Researcher: What is the target, and what are we starting from?

Modeller: It is a DUF3558 domain-containing protein from Lentzea guizhouensis, possibly just one domain of it. The binder is an antibody Fv.

Researcher: The target sequence is: MAALTACAGPPAAPAPTPTSTVTTTSPRIDVAHDLTDVDVCALLTAADVKGPFVRPPAPFAGPGTCEFRAPTGLRLGLVITQRSYDDAKPLVLNGSEQVIDGHSTWWATGSDGTMTHCDMVVALTADHVLEVRAEQYPMDVVRIGSQTRVQVQSVLSRLPRK

The starting binder is: VH: EVQLVESGGGLVQPGGSLRLSCAASGYTSFLYIMHWVRQAPGKGLEWIGGIALGLGYSIFSPKFKGRFTISADTSKNTAYLQMNSLRAEDTAVYYCARNYGFHAMGYWGQGTLVTVSS VL: DIQMTQSPSSLSASVGDRVTITCRASSSVSDDDDHWYQQKPGKAPKLLIYSDTYLHSGVPSRFSGSRSGTDFTLTISSLQPEDFATYYCQQDSPYFTFGQGTKVEIK

The predicted pose of the binder on its target:
Amino acid sequence: MAALTACAGPPAAPAPTPTSTVTTTSPRIDVAHDLTDVDVCALLTAADVKGPFVRPPAPFAGPGTCEFRAPTGLRLGLVITQRSYDDAKPLVLNGSEQVIDGHSTWWATGSDGTMTHCDMVVALTADHVLEVRAEQYPMDVVRIGSQTRVQVQSVLSRLPRK
Amino acid sequence: EVQLVESGGGLVQPGGSLRLSCAASGYTSFLYIMHWVRQAPGKGLEWIGGIALGLGYSIFSPKFKGRFTISADTSKNTAYLQMNSLRAEDTAVYYCARNYGFHAMGYWGQGTLVTVSS
Amino acid sequence: DIQMTQSPSSLSASVGDRVTITCRASSSVSDDDDHWYQQKPGKAPKLLIYSDTYLHSGVPSRFSGSRSGTDFTLTISSLQPEDFATYYCQQDSPYFTFGQGTKVEIK
């Protein structure tokens, strides 16, 4: 009986289908955050960017935005916008799905030969996303994605919980 | 490829009004600031103002606040420059530009000529 | 008001010369970035250098930028025929102020 080897060997053939990040219904949002009165410039510390900051974090494109600059040549911009995850995904051309600390994330990297960048849209609520852009000078194609993921983990850990 | 196309330039009498349009191809993000820059004949570049299309936030050079306004239609990926009470010294080529990365103006249109003359 | 004072206003040079253009911000605020643009007659400006020192995509390595405090420098290490143009510096905070321009002419 071929079923006897399943007890001593590899998992049974009818194992449940693993949960896939390609489900198309709703973004994954494992932690409910309170987004009232959030100051995005407070969501990263000098340690998160291997600081100190080159200049104090400050808005770059109007109220509610923040740019962080590290001596490593990293520049990172954050904003929380009132958009659904699906409405925000076109902001990142040629993106892919991932999950960062239980939050659906649409992301891509690119380079212009001098600088590498990583863009992310992170689902926070049904109608709010975190938009992230990291730029690294000189370029670092290998690490920009994993570095940005770590920085997003720090942001998510500092957002107030409901 | 990002492309910017200005339109709406032409001849206008002093005291008149004109609205310029800048249509962009490509996607919108919070980095997506559309700027208006002008250049009078034989003169240098002069920044008028800009708008963050994704956020609807605009900022002006102090020189132009009051006579000029900037607006956007994000569904059309288009910015507008409304110019009122035009004067002869407003004669210039008007460019739109979009930022590259956080700050620099990396993409430029070809410009549209505005002539203010009797 | 932040002003960008660019010098020289014009220069004459030969192919192969080293060219240096300077730009000084009137403010000592250290959060200003400087950007450099090239403009040829009848054409829109083209970004060369962003954020003081970084070459925009496709810009030849003979162009370089540097910063010392509020002084910003564009250098062309060996001038080429296609480099005869007008160059503008620009700072990006709080207003996007351009310098007056430097016209580089053939000697």

Where does it sit on the target?

Modeller: On a set of strands carrying E67, R69, R75, V79, R133, E135 and Y137, bordered by loops with R55, F60 and D112 and a helix with L91. Numbering is sequential along each chain, and binder residues are marked VH or VL. Every structure and change in binding here is computed, not measured.

Researcher: Does VH L55M with VH G101K weaken the interaction?

Modeller: Yes, it is predicted to weaken it greatly. In the reference, VH L55 only grazes the target's A61, T65, V79 and T81, and VH G101 lies near its R133 and E135. The candidate has no reliable pose, so there are no new contacts to interpret. Lysine may crowd the space glycine leaves, but either mutation could be responsible.

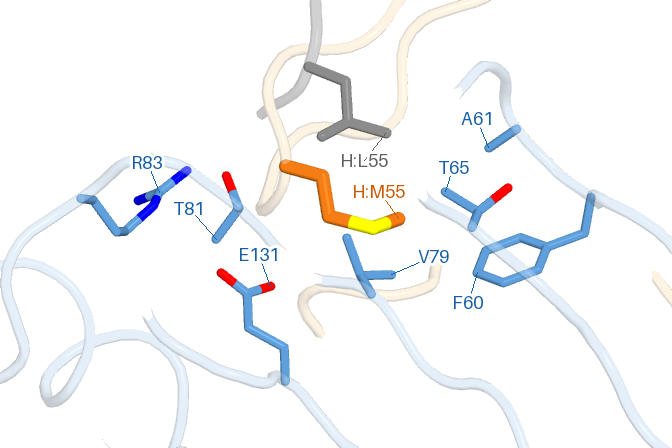
VH L55M near target A61, T65, V79 and T81, with the old side chain gray, the new one orange and target residues blue. These views use one predicted model apiece and draw its polar contacts as dashes; the description keeps to bonds found in a majority of the models.

Researcher: If the binder carried VH G101E and VL Y54W, would binding get stronger?

Modeller: No, it is predicted to weaken instead. The glutamate forms a salt bridge with the target's R75 but sits close to its E67 and E135, where repulsion may outweigh that gain. The tryptophan keeps the tyrosine's contact with target Y137 and trades T114 for G73 and R75. The two effects can't be separated, and the starting design remains the reference.

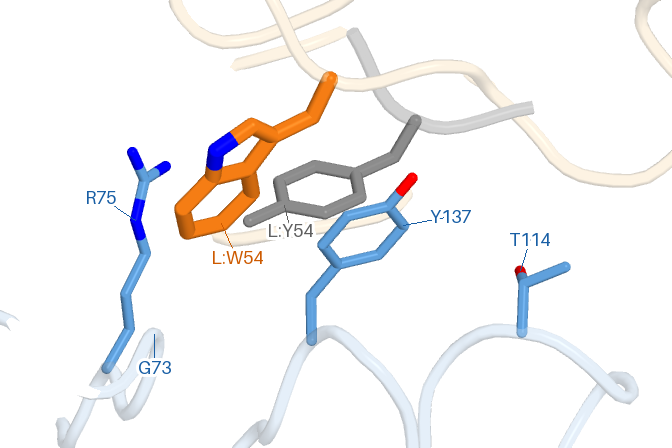
VL Y54W with target G73, R75, T114 and Y137.

Researcher: With VH Y27L and VH F102L, is binding tightened or loosened?

Modeller: Seemingly neither, in the prediction. Leucine at VH 27 rests against the target's L93, as tyrosine does. At VH 102, leucine gives up target E67 and L76 but keeps F60, R75, G77, R133 and E135, adding a backbone hydrogen bond to E135. A smaller hydrophobic side chain appears adequate at both positions, though neither is kept.

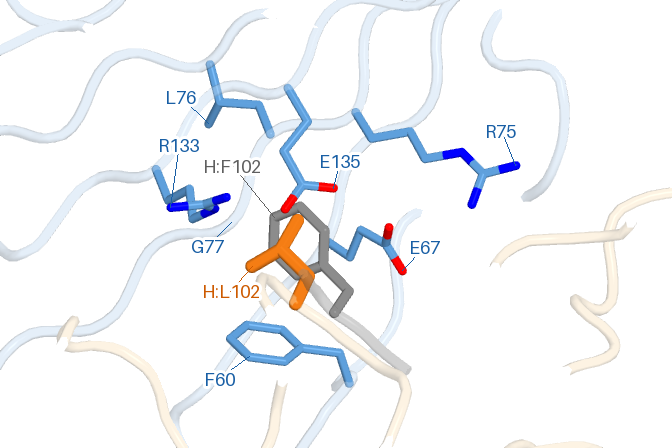
VH F102L among target F60, E67, R75, L76, G77, R133 and E135.

Researcher: Evaluate VH G56Q: better binder, worse binder, or equivalent?

Modeller: A better binder, as modelled, and it becomes the reference. Neither the glycine nor the glutamine makes lasting contact with the target, although neighbouring VH Y57 now also packs against target A61. Replacing a flexible glycine might steady CDR-H2, but the contacts alone hardly explain the gain.

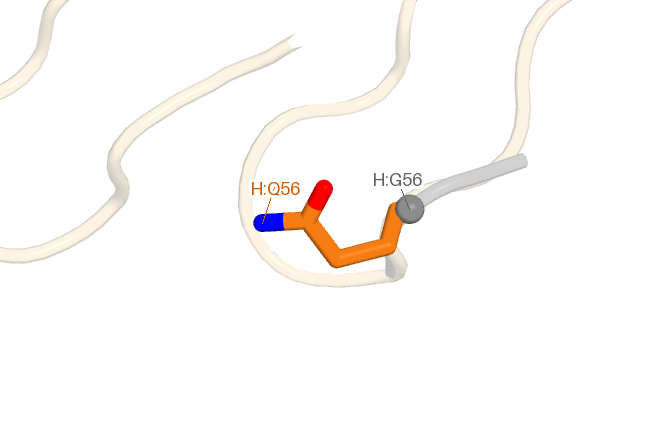
VH G56Q, with no target residue close enough to be drawn.

Researcher: Would VH F102W leave the binder binding any differently from the reference?

Modeller: Yes, more weakly, the prediction says. Tryptophan still meets the target's E67, L76, G77, R133 and E135, but loses phenylalanine's contacts with F60 and R75. The earlier leucine keeps both, which suggests that the larger ring cannot settle into the same space. Phenylalanine stays.

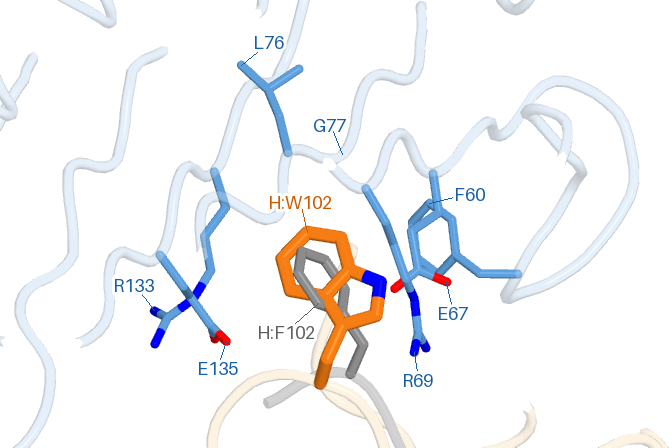
VH F102W among target F60, E67, R69, L76, G77, R133 and E135.

Researcher: Does VH Y100L weaken the interaction?

Modeller: No, the predicted interaction is essentially unaffected. Leucine still lies against the target's D112, but loses the tyrosine's hydrogen bond to it and the packing with target M115. VL Y50 and VL H56 pick up hydrogen bonds to D112, which may compensate. The reference keeps its tyrosine.

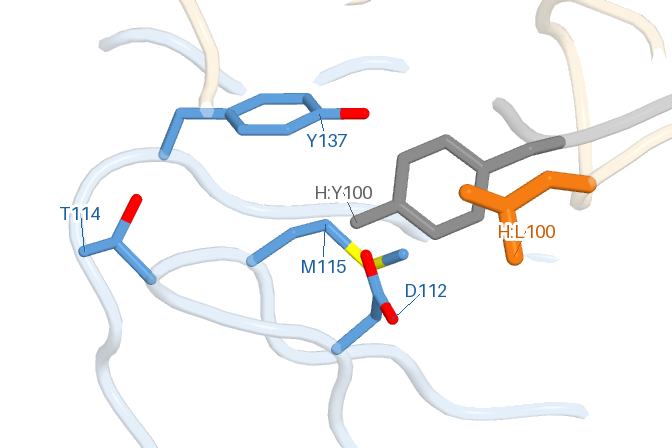
VH Y100L with target D112, T114, M115 and Y137.

Researcher: If the binder carried VH S29N, would binding get stronger?

Modeller: No, it is expected to stay about the same. Serine brushes the target's L91, whereas asparagine brushes its D119 and R133. Neither small polar side chain makes a firm contact, and the mutation is not carried forward.

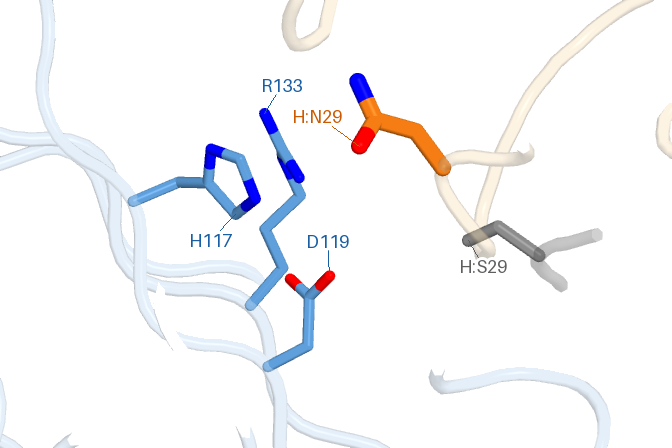
VH S29N near target H117, D119 and R133, with the old binder laid onto the new pose.

Researcher: With VH Y57D and VL L55Y, is binding tightened or loosened?

Modeller: Loosened, by the look of the prediction, so both are dropped. VH Y57 lies along the target's A61, G62 and P63, a stretch with little polar side-chain chemistry that suits a flat ring. Aspartate only just reaches P63. VL 55 stays peripheral, skimming target T114 before and both D112 and T114 after. Losing the ring is a plausible cause, despite some new VH packing elsewhere, but it isn't isolated.

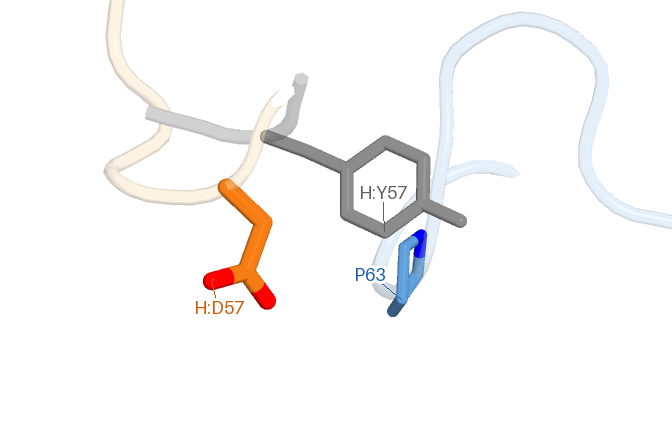
VH Y57D beside target P63, with the old binder laid onto the new pose.

Researcher: Evaluate VH L31M with VL D32R: better, worse, or equivalent?

Modeller: Equivalent, as computed. Methionine keeps leucine's contacts with the target's F60, G77 and R133 and extends to L78 and V79. VL 32 has only a glancing contact with target R55 whether acidic or basic, which may be why the charge reversal is tolerated. The reference stands.

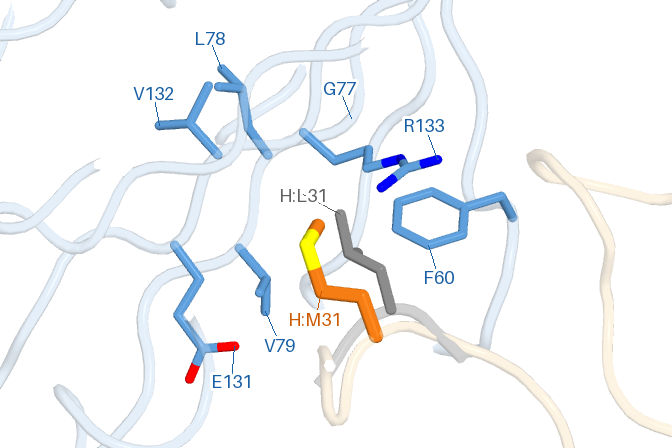
VH L31M with target F60, G77, L78, V79, E131, V132 and R133.

Researcher: Would VL Y54V with VL L55Q make the binder bind any differently?

Modeller: Yes, more weakly in the model, and neither is kept. Valine still packs against the target's Y137, and glutamine skims its T114 just as leucine does. Valine offers less surface than an aromatic ring, but the contacts change too little to explain the loss.

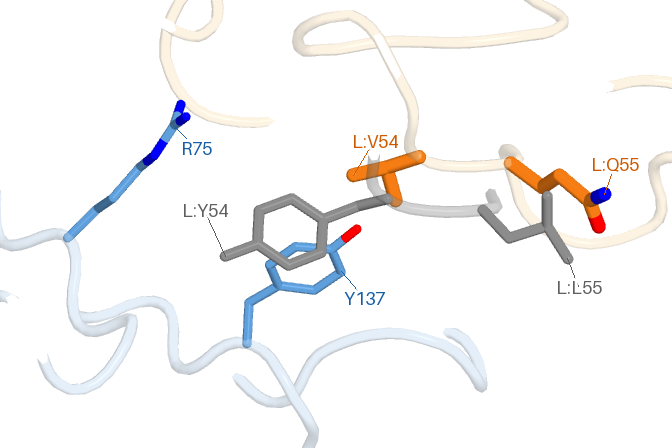
VL Y54V and VL L55Q with target R75 and Y137.

Researcher: Does VH F30Y with VH L31W weaken the interaction?

Modeller: No, it is predicted to be essentially unaffected. Tyrosine keeps the target's L91 and E131 but moves from V79 and V132 to T81 and R83. Tryptophan covers those two valines, along with L78, E131 and everything the leucine touches. The pair seems to share out the same patch differently, and the reference is unchanged.

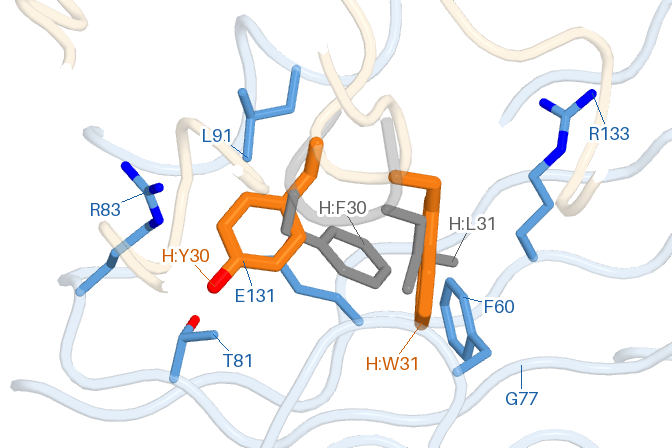
VH F30Y and VH L31W with target F60, G77, T81, R83, L91, E131 and R133.

Researcher: If the binder carried VH G101S and VL H56Y, would binding get stronger?

Modeller: No, modelled binding would stay about the same. Serine hydrogen-bonds to the target's E135 and Y137, which glycine only approaches, so a small neutral side chain seems to fit. However, VH H103 loses its hydrogen bond to target R69, and VL 56 loses its faint contact with target T114. Neither mutation is adopted.

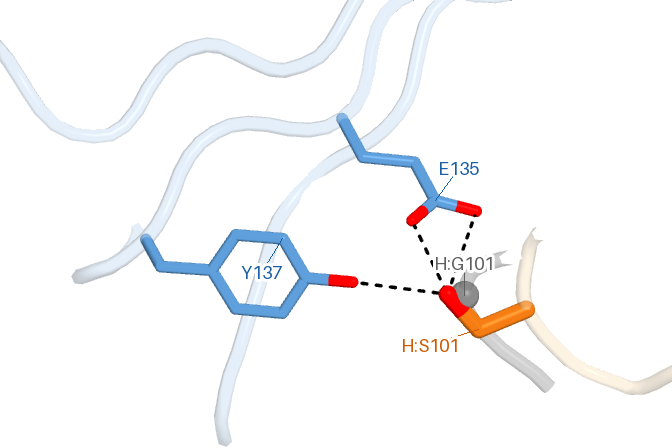
VH G101S with target E135 and Y137.

Researcher: With VH H103G and VL F96Y, is binding tightened or loosened?

Modeller: Neither, as far as the prediction shows. Glycine gives up the histidine's packing against the target's F60 and its hydrogen bonds to E67 and R69. VL 96, previously out of contact, now grazes F60, and VL D92 gains a salt bridge with R69, perhaps making up for the histidine. The reference holds.

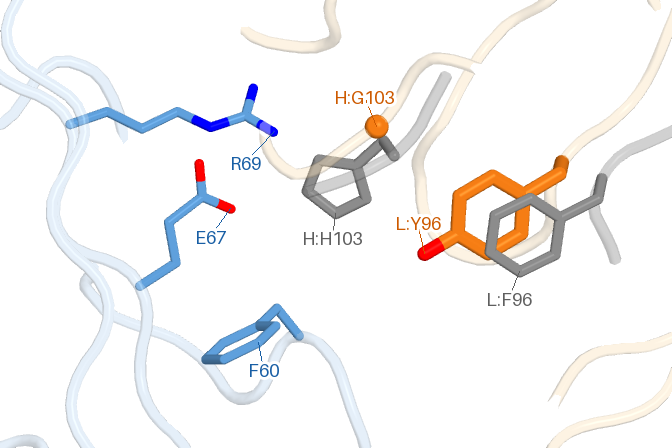
VH H103G and VL F96Y with target F60, E67 and R69.

Researcher: Evaluate VH S29L with VL S51Y: better, worse, or equivalent?

Modeller: Predicted to be equivalent, so neither is retained. Leucine packs against the target's D119 and E131, acidic partners with little to offer a hydrophobic group. At VL 51, serine's hydrogen bond to target R75 gives way to tyrosine packing on R75 and bonding to E135. Meanwhile VH Y57 loses target A61 and VL Y50 loses target Y137, so gains and losses may cancel.

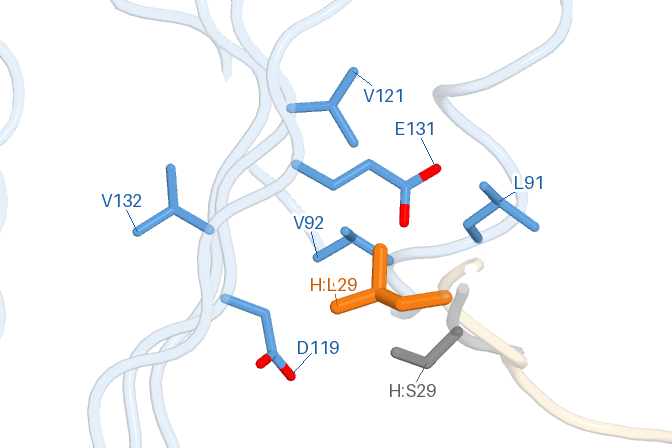
VH S29L near target L91, V92, D119, V121, E131 and V132.

Researcher: Would VH G54L with VL D92E make the binder bind any differently?

Modeller: Yes, more strongly by prediction, and both join the reference. Leucine preserves glycine's backbone hydrogen bond to the target's R83 and adds hydrophobic packing against its L91. VL D92 has no lasting contact, but glutamate, one carbon longer, forms salt bridges with target R55 and R69. Both changes make chemical sense, though neither can be credited alone.

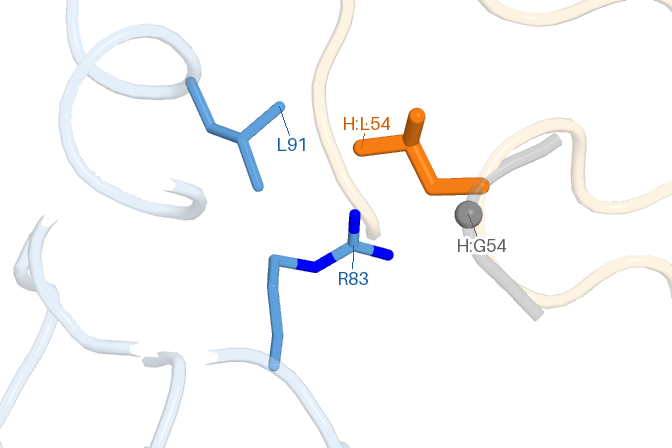
VH G54L with target R83 and L91.

Researcher: Does VH L31I with VH Y32T weaken the interaction?

Modeller: No, the predicted interaction tightens, and this candidate becomes the reference. Isoleucine touches the target's F60 and R133 just as leucine does, and VH 32 makes no lasting contact either way. VH F102 regains packing on target R133, while VH I33 loses target A61. The two beta-branched residues may adjust CDR-H1, but the contacts don't establish a cause.

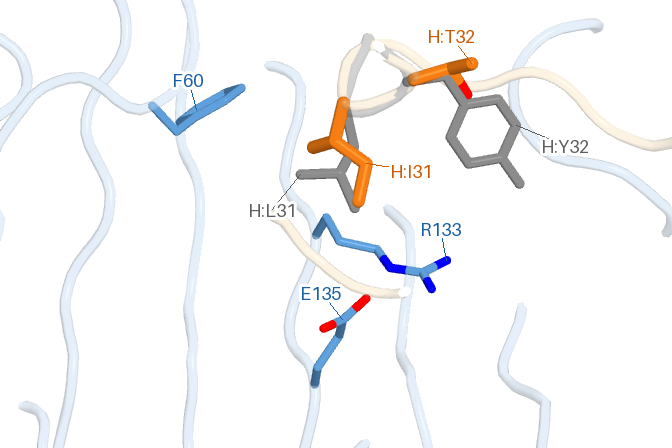
VH L31I and VH Y32T with target F60, R133 and E135.

Researcher: If the binder carried VH L54K and VL S57R, would binding get stronger?

Modeller: No, it is expected to stay about the same, and neither is kept. Lysine packs against the target's L91 as leucine does, presumably through its hydrocarbon stem. Arginine, like serine, only skims target D112 and T114, forming no salt bridge.

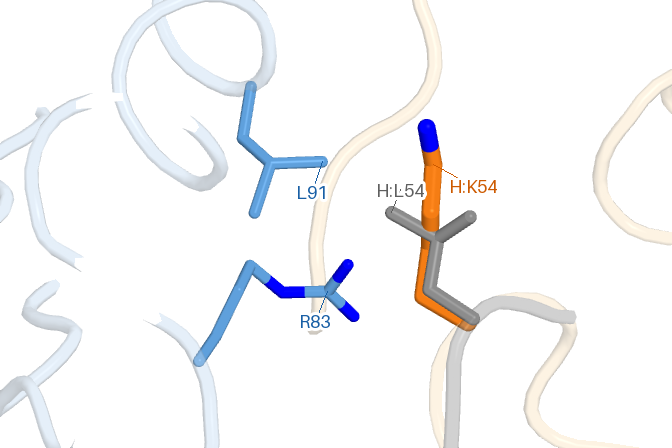
VH L54K with target R83 and L91.

Researcher: Which design comes out best overall?

Modeller: The one carrying VH L31I, VH Y32T, VH G54L, VH G56Q and VL D92E. It has a confidently modelled interface and is predicted to bind far better than the start.

Its sequence is: VH: EVQLVESGGGLVQPGGSLRLSCAASGYTSFITIMHWVRQAPGKGLEWIGGIALLLQYSIFSPKFKGRFTISADTSKNTAYLQMNSLRAEDTAVYYCARNYGFHAMGYWGQGTLVTVSS VL: DIQMTQSPSSLSASVGDRVTITCRASSSVSDDDDHWYQQKPGKAPKLLIYSDTYLHSGVPSRFSGSRSGTDFTLTISSLQPEDFATYYCQQESPYFTFGQGTKVEIK

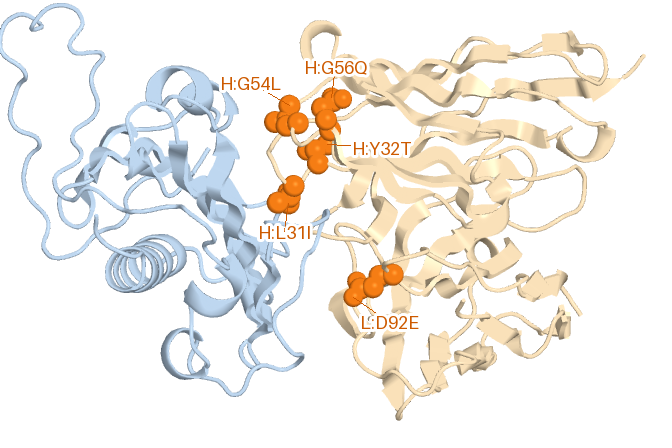
The final complex, with the target pale blue, the binder pale orange and side chains that differ from the start as orange spheres.

Researcher: So what does this target want from a binder?

Modeller: The predictions favor a hydrophobic centre around the target's F60 and R133, supplied by VH F30, VH I31 and VH F102. VH 31 tolerates several hydrophobic shapes, while VH 102 takes phenylalanine or leucine better than tryptophan.

Around that, they favor VH Y27 and VH L54 against the target's L91, VH Y57 along its A61 to P63, and VL Y54 against its Y137. Acidic VL D33 and VL E92 pair with target R69, and VL D33 also with R75. VH Y100 and VH H103 hydrogen-bond to target D112 and E67 respectively, but appear replaceable. Positions without direct contact can count too, as VH G56Q shows.

They argue against charge at VH 101 and against replacing the tyrosines at VH 57 and VL 54, though all of those warnings come from paired mutations. Extra contacts alone often bring no predicted gain.